The target is a NIPSNAP family protein from Actinomycetes, and the binder is a nanobody.

Target: MITCVVDYTIDAAKVAEFERFAQRWIELVNEHGGTHHGYFLPSEGASDKALALFSFPSLAAYEEYRQLFGVHPDFVAADKIRDDSGCVLRYERSFMRPLLPD

Starting binder: QVQLVETGGGLVQAGGSLRLSCVASGGSVSKYNNGWFRQAPGKERDFVAGITASKEKTYYQDSVKGRFTISRDNAKNTVYLQMNSLKPEDTAVYYCKAQSVLIGSPDDDGPVWGRGTLVTVSS

Folding the sequences together gives this model.
């Protein structure tokens, strides 16, 4: 199992739009072979940082999932939320071995 | 970095056909999910069609299903959009898009867009 960690820098004035984007991506990951562990949004401290964690059985499974990006209507619609609003300024992805509680 | 150039736009009468070409350079189209998008004056850019890097599965917006066909020729490093039974509402600037599907690819951070080609469908 491999966990993707996405570190977002968001527009602090557009957290509501980012939440709609995040809710859609939670569904897409869960529907397409992954397990989403959630988005973590600004509360106290930095107003423009968010984190998302989700897992796939392997990097190969994640690469198959990526075949939907930019071509599957549901994925294009989810990207449109970000693209129209500009809520995501920057992001970085890391792939990590999970050590999760029982 | 891949670069994309669209050609084949122009003026066509309703019911006519046109084929758009998206020629890639600086990278192989086979490493990308490829898509066509369009933007009519005063409208948002909308998805038209997509083709996956692996297995070449195709996806279409409902309004173009049965009329438009996306295809890819890896030997010519080109993505095509065959547009049949054209309607005035198909009038738009058409953009080609490439989205990397590989982890660690130079294009991993975001999609690459072409500059667009204008399609005008007269009634």
């Amino acid at each position: 199992m491999i966990t993707c960690v996405v570190d977002y820098t968001i527009d602090a004035a557009k957290v509501a739009e980012f939440e709609r984007f995040a809710q859609r991506w939670i569904e897409l990951v869960n529907e397409h072979g992954g397990t989403h562990h959630g988005y973590f949004l600004p509360s106290e401290g930095a107003s423009d940082k968010a984190l998302a964690l989700f897992s796939f059985p392997s990097l190969a499974a994640y690469e198959e999932y990526r075949q939907l990006f930019g071509v599957h209507p549901d994925f294009v619609a989810a990207d449109k939320i970000r693209d129209d609003s500009g809520c995501v300024l920057r992001y970085e992805r890391s792939f990590m071995r999970p050590l999760l509680p029982d | 970095q891949v670069q994309l150039v669209e050609t084949g736009g122009g003026l066509v009468q309703a019911g006519g056909s046109l084929r758009l070409s998206c020629v890639a350079s600086g990278g192989s189209v086979s490493k990308y999910n490829n898509g066509w998008f369009r933007q009519a004056p005063g409208k948002e850019r909308d998805f038209v069609a997509g083709i996956t890097a692996s297995k070449e599965k195709t996806y279409y917006q409902d309004s173009v299903k049965g009329r438009f066909t996306i295809s890819r020729d890896n030997a010519k490093n080109t993505v095509y959009l065959q547009m049949n039974s054209l309607k005035p509402e198909d009038t738009a600037v058409y953009y080609c898009k490439a989205q990397s599907v590989l982890i660690g690819s130079p294009d991993d951070d975001g999609p690459v867009w072409g500059r667009g080609t204008l399609v005008t469908v007269s009634s």

Residues are numbered sequentially along each chain. All structures and outcomes below were computed by a structure prediction model, not measured, and real binding may differ.

## Mutant 1: N34Y + I51H + D109L

The first mutant carried one mutation in each CDR loop: N34Y in CDR1, I51H in CDR2 and D109L in CDR3. Its predicted binding was essentially unchanged, so the starting design remained the running best. Positions 34 and 51 had only marginal contact with the target's V71, and the new tyrosine and histidine did no more. D109 had made a hydrogen bond to the target's Y91 through its backbone, and L109 lost it. The mutant also gained something: the binder's T52 now packed against the target's Q67. That new contact may have offset the lost hydrogen bond.

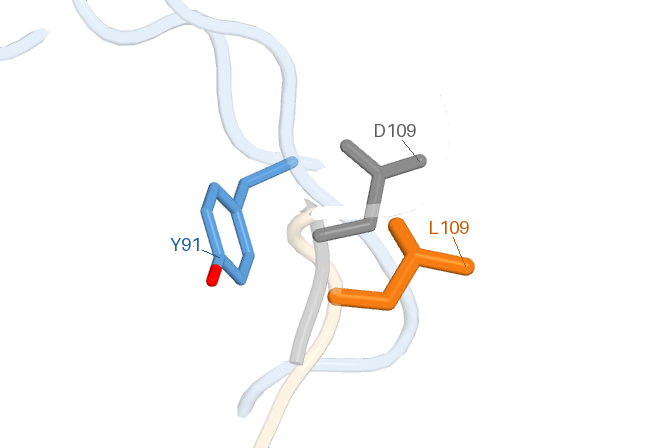
D109L, with the old side chain in gray, the new one in orange and the target's Y91 in blue. Dashes in these pictures mark polar contacts in a single prediction; only those that persist from model to model count as bonds in the text.

## Mutant 2: G50V + V101H + D109V

This mutant, also built on the starting design, combined G50V in CDR2 with V101H and D109V in CDR3. It was inferior by the score, and the running best stayed as it was. Before the change, G50 sat at the edge of the target's V71, V101 packed against Q67, and D109 held its backbone hydrogen bond to Y91. The model did not settle on a reliable placement for the mutant, so its new contacts cannot be read. One plausible factor is polarity, since histidine is a more polar partner than valine for packing, but the three mutations were never separated.

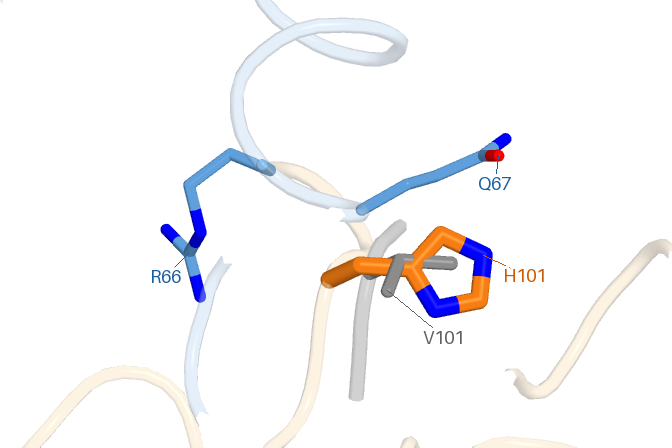
V101H, shown with the target's R66 and Q67.

## Mutant 3: G110E

A single mutation in CDR3, G110E, replaced a glycine with a negatively charged side chain. The mutant was superior by the score and became the new running best. Neither G110 nor E110 had a steady contact with the target, so the gain cannot be traced to the new side chain directly. The changes appeared elsewhere in the binder: E44, in the framework, packed against the target's K80, the backbone of G104 hydrogen-bonded to R93, and P106 packed against Y91. The target's R66 and R93 give this region a positive character that might favor an added acid, but the contacts do not show this.

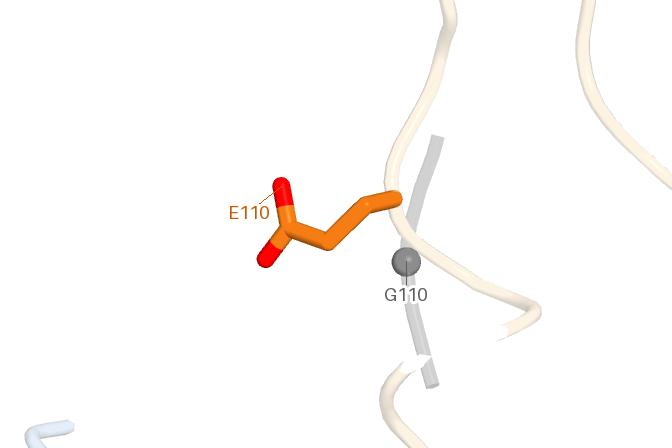
G110E, where no target residue lies close enough to be drawn.

## Mutant 4: K55R

On top of G110E, the mutation K55R in CDR2 exchanged one positively charged side chain for another. Predicted binding was unchanged, and the running best was kept. K55 had made no steady contact, whereas R55 formed a salt bridge with the target's E64. A new salt bridge might be expected to help, yet the score did not move. Perhaps lysine, with the same charge, already drew some benefit from the nearby acid without holding a defined contact.

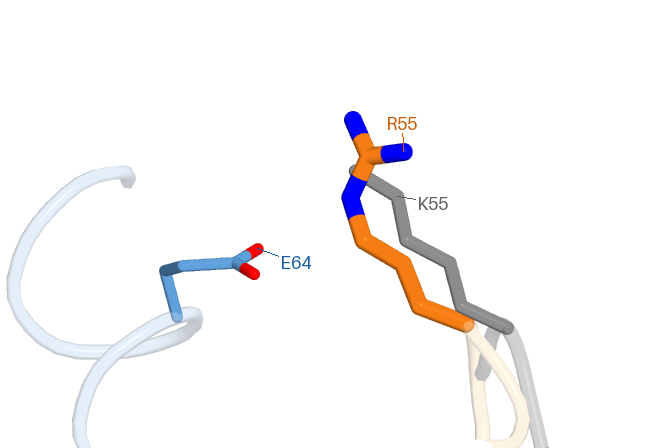
K55R, shown with the target's E64.

## Mutant 5: K55R + I103L + P111I

K55R returned here alongside two CDR3 mutations, I103L and P111I. This mutant was expected to be a stronger binder than the running best and replaced it. R55 again paired with the target's E64. I103 had packed against L59, Y62, E63 and F95, while L103 packed against Y62, E63 and R66. Position 111 had no steady contact before or after. Elsewhere, D108 formed a salt bridge with R93 and S54 packed against Q67, while S54's hydrogen bond to Q67 and the contacts of G104 and P106 were lost.

Because K55R alone had changed nothing, the improvement needed at least one of the other two mutations, though which one is unknown. Leucine and isoleucine are equally greasy, so the swap at 103 at least preserved the hydrophobic character of that contact.

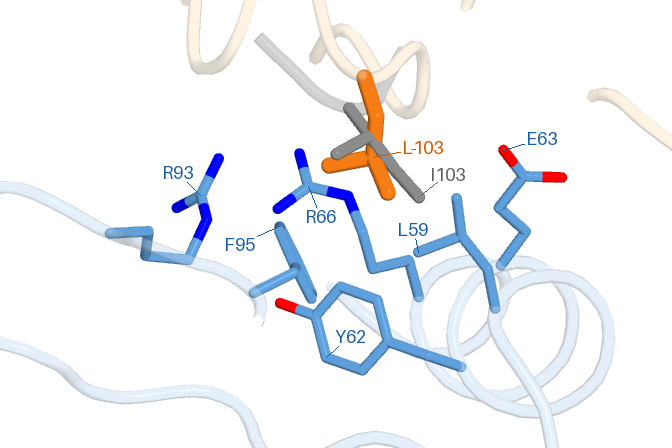
I103L, shown with the target's L59, Y62, E63, R66, R93 and F95.

## Mutant 6: N33L

In CDR1, the mutation N33L replaced a polar side chain with a greasy one of similar size. By itself it made predicted binding weaker, and the running best did not change. The side chain of N33 had hydrogen-bonded to the target's backbone at Q67 and F69 while packing against V71. L33 still packed against Q67 and F69, but both hydrogen bonds were gone. S54 also lost its packing on Q67, and L103 lost its packing on R66. The likely reason is that leucine cannot hydrogen-bond through its side chain, leaving polar backbone groups of the target without a partner.

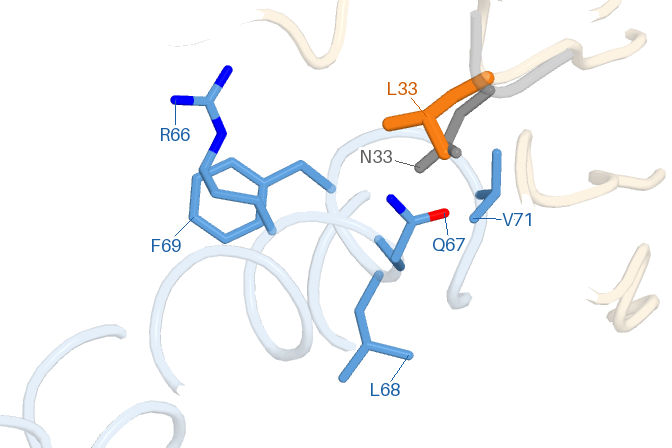
N33L, shown with the target's R66, Q67, L68, F69 and V71.

## Mutant 7: G50Y + T52S

Two CDR2 mutations were combined here: G50Y, a very large increase in size, and T52S, a small decrease. Predicted binding was greatly reduced, and the running best held. G50 had lain beside the target's V71 with little contact, and T52 had packed against Q67. No trustworthy pose emerged for the mutant, so the fate of these contacts is unknown. A bulky tyrosine in place of glycine, close to the target's surface, may simply not have fitted, although this pair alone cannot prove which mutation did the harm.

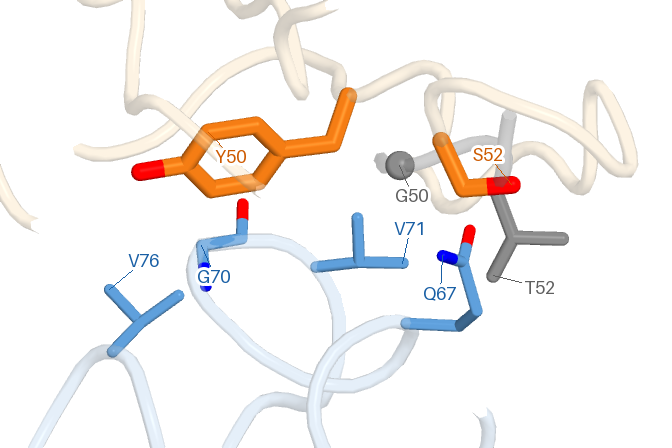
G50Y and T52S, shown with the target's Q67, G70, V71 and V76.

## Mutant 8: N34V + S54T

N34V in CDR1 and S54T in CDR2 were both modest changes in size. Together they gave a mutant that was superior by the score, and it became the running best. V34, like N34, only grazed the target's V71. At position 54, serine had hydrogen-bonded to the target's Q67 through its backbone and packed against the same residue. Threonine kept the packing and hydrogen-bonded to Q67 through its side chain. Threonine retains serine's hydroxyl and adds a methyl group, which suits a contact that is both polar and packed, but the two mutations were not tested apart.

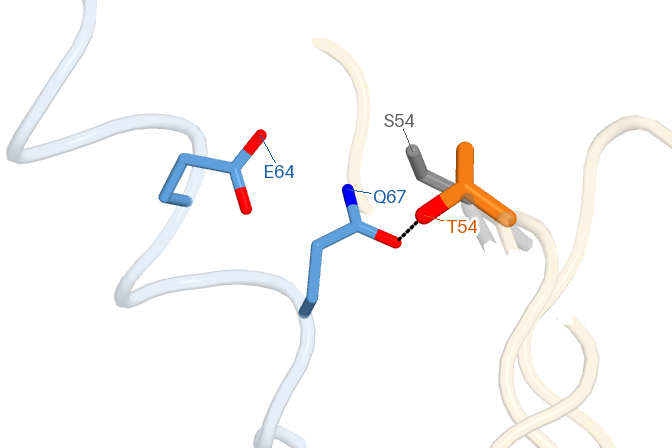
S54T, shown with the target's E64 and Q67.

## Mutant 9: G50E + Q99E + V101Q + D109W

One CDR2 mutation, G50E, was joined by three in CDR3: Q99E, V101Q and D109W. The mutant was far inferior by the score, leaving the running best in place. In that design, Q99 packed against the target's F69, and V101 packed against R66 and hydrogen-bonded to it through its backbone. D109 now did more than at the start, with salt bridges to R66 and R93 and a hydrogen bond to Y91. The mutant's own pose was too uncertain to interpret. Among four changes, a plausible contributor is the loss of negative charge at 109, opposite two arginines.

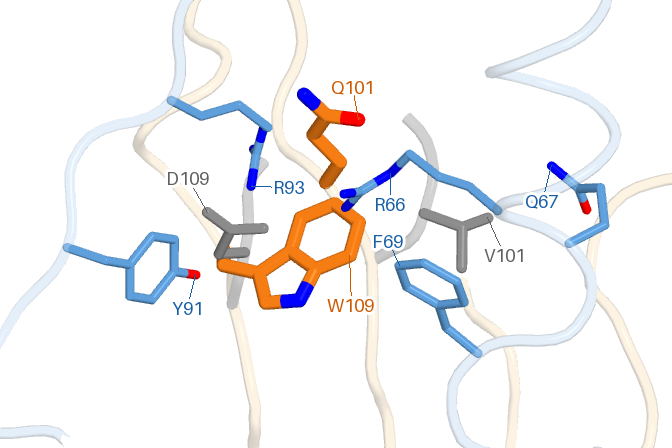
D109W and V101Q, laid onto the earlier design's pose, with the target's R66, Q67, F69, Y91 and R93.

## Mutant 10: G35R + T52R + Y59R + V101A

This mutant placed arginine at three positions, G35R in CDR1 and T52R and Y59R in CDR2, and trimmed a CDR3 side chain with V101A. It was expected to be a much weaker binder, so the running best was retained. Previously, G35 had touched G70 lightly, T52 had packed against Q67, Y59 had covered V71, H72 and P73, and V101 had contacted R66. The model gave no dependable arrangement for the replacements. Arginine's charge is a poor substitute for an aromatic ring beside V71 and P73, which may be part of the explanation.

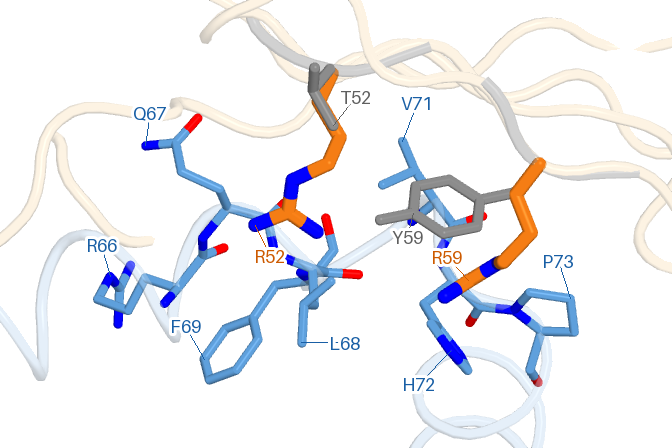
Y59R and T52R, laid onto the earlier design's pose, with the target's R66, Q67, L68, F69, V71, H72 and P73.

## Mutant 11: N33S + Y59D + S100F + V101P

Four mutations spanned all three loops: N33S in CDR1, Y59D in CDR2, and S100F and V101P in CDR3. Predicted binding was about the same, and the running best was not replaced. S33 kept a side-chain hydrogen bond to the backbone of the target's Q67 and packing on V71, but lost the bond to F69. D59 gave up contact with V71, yet still packed against H72 and P73 and gained a hydrogen bond to H72. F100 made no steady contact, and P101 kept its packing on R66 without the backbone hydrogen bond.

The whole pose shifted, trading some contacts for others: Q99 lost F69, for example, while K97 hydrogen-bonded to the backbone of G70. Serine and aspartate can both hydrogen-bond, which may have helped balance the losses.

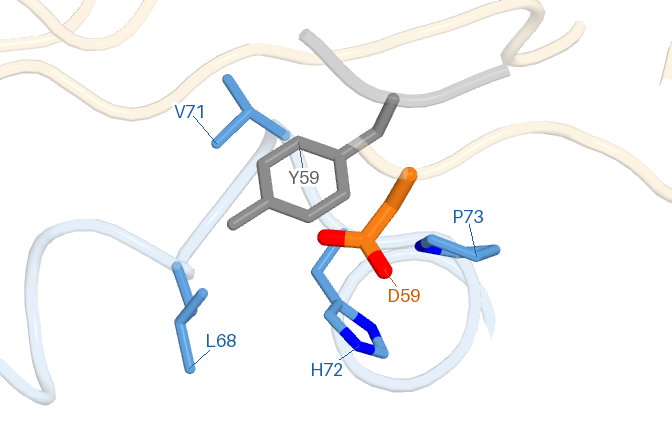
Y59D, shown with the target's L68, V71, H72 and P73.

## Mutant 12: I51Y + L103Y + D109F

Three larger aromatic side chains were introduced: I51Y in CDR2, and L103Y and D109F in CDR3. The mutant was inferior by the score, and the running best carried on. Y51 touched V71 as slightly as I51 had. Y103 kept its packing on the target's L59, E63 and F95 but lost Y62 and R66. F109 lost everything D109 had offered: the salt bridges to R66 and R93 and the hydrogen bond to Y91. A new hydrogen bond from N33 to the backbone of R66 did not make up the difference. Phenylalanine has no charge to pair with the arginines, a likely part of the cost.

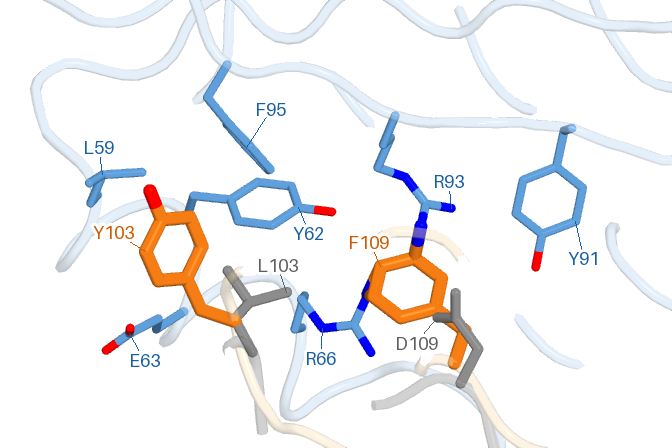
L103Y and D109F, shown with the target's L59, Y62, E63, R66, Y91, R93 and F95.

## Mutant 13: N33H + T52I + Y59F + D109N

N33H in CDR1, T52I and Y59F in CDR2, and D109N in CDR3 mostly kept the approximate size or shape of the side chains they replaced. Even so, predicted binding was far weaker, and the running best survived. The residues replaced had all been in contact: N33 with Q67, F69 and V71, T52 with Q67, Y59 with V71, H72 and P73, and D109 with R66, R93 and Y91. No reliable pose was available for the mutant. Asparagine resembles aspartate but is neutral, so the lost attraction to two arginines may have contributed.

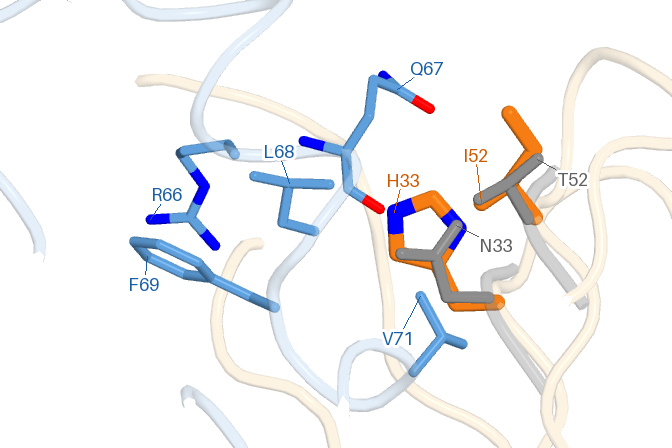
N33H and T52I, shown with the target's R66, Q67, L68, F69 and V71.

## Mutant 14: T52S + Q99D + D107P + D108S

T52S in CDR2 was combined with three CDR3 mutations, Q99D, D107P and D108S. This mutant was superior by the score and became the running best. S52 kept the packing on the target's Q67. D99 still packed against F69 and added a salt bridge to R66, although it also lay near the like-charged D79. The binder's K97 now paired with D79. P107 packed against Y91, where D107 had made no steady contact, while S108 lost the salt bridge to R93. The new negative charge beside R66 is a reasonable partial explanation, but the four mutations were only tested together.

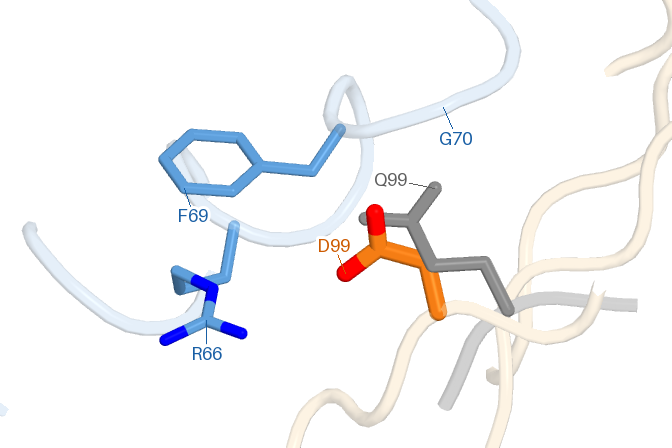
Q99D, shown with the target's R66, F69 and G70.

## Mutant 15: R55F + Y59S + I111S

R55F and Y59S altered CDR2, while I111S altered CDR3. The mutant was far inferior by the score, and the running best stood. F55 packed against the target's E64 and Q67 but could not keep R55's salt bridge to E64. S59 replaced Y59's broad packing on V71, H72 and P73 with one hydrogen bond to the backbone of V71. S111 lost a marginal contact with R82. The salt bridges from K97 to D79 and from D99 to R66 also vanished. Serine is much smaller than tyrosine, so it probably left much of that surface uncovered.

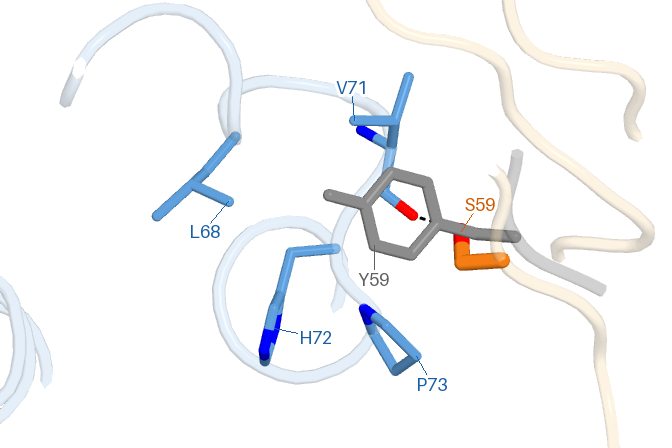
Y59S, shown with the target's L68, V71, H72 and P73.

## Mutant 16: G50P

The last mutant had a single CDR2 mutation, G50P. Predicted binding was reduced, and the running best was unchanged. P50 packed against the target's V71 more firmly than G50 had, and new contacts formed elsewhere, including a salt bridge from K97 to D83. In exchange, N33 and S52 lost their packing on Q67, and F47 lost its packing on V71. The extra bulk at 50 may have displaced neighbors that mattered more.

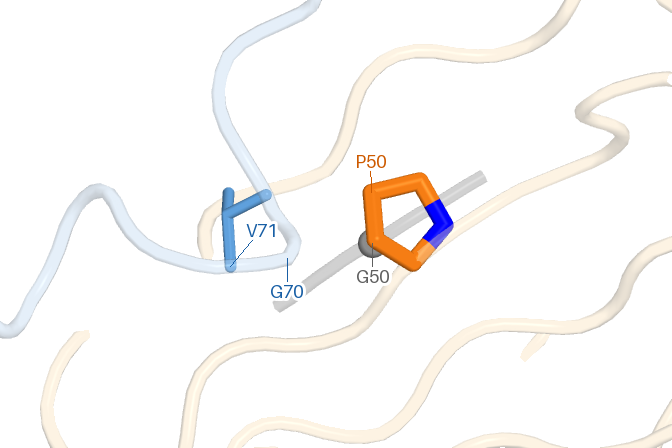
G50P, shown with the target's G70 and V71.

## The final design

The overall best was mutant 14, which was far superior by the score to the starting design. It carries N34V, T52S, S54T, K55R, Q99D, I103L, D107P, D108S, G110E and P111I. The model has moderate confidence in its interface.

Final binder: QVQLVETGGGLVQAGGSLRLSCVASGGSVSKYNVGWFRQAPGKERDFVAGISATREKTYYQDSVKGRFTISRDNAKNTVYLQMNSLKPEDTAVYYCKADSVLLGSPPSDEIVWGRGTLVTVSS

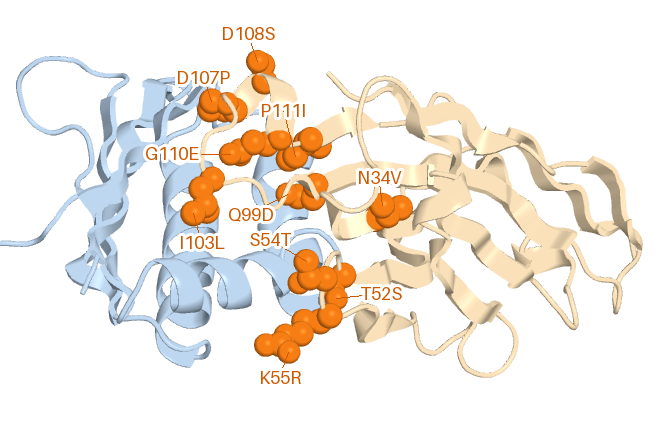
The whole final complex, with the target in pale blue, the binder in pale orange and the side chains that differ from the start as orange spheres.

## What this target wants from a binder

The predictions favor a polar side chain at position 33 that can hydrogen-bond to the target's backbone around Q67 and F69. Leucine alone weakened predicted binding, whereas serine was tolerated within a group. Position 50 is best left as glycine: proline alone was harmful, and every group containing a larger residue there also did worse. Small hydroxyl side chains at 52 and 54 suit the contact with Q67, though their separate contributions were not measured.

At 59, tyrosine covers V71, H72 and P73 well. Groups with arginine, phenylalanine or serine there fared far worse, but one with aspartate held level, so tyrosine is favored rather than proven essential. A greasy side chain at 103, such as leucine, fits among L59, Y62 and F95.

Charge should complement the target. Acids in CDR3 suit R66 and R93: in the final model D99 pairs with R66 and E110 with R93. Replacing D109 often accompanied a loss, but leucine there was tolerated in the first group, so its importance may depend on the surrounding loop. Basic residues at 55 and 97 can pair with E64 and D79, although the pairing at 55 brought no gain alone. The main things to avoid are bulk at 50, a purely greasy side chain at 33 and the loss of CDR3's negative charge near the arginines.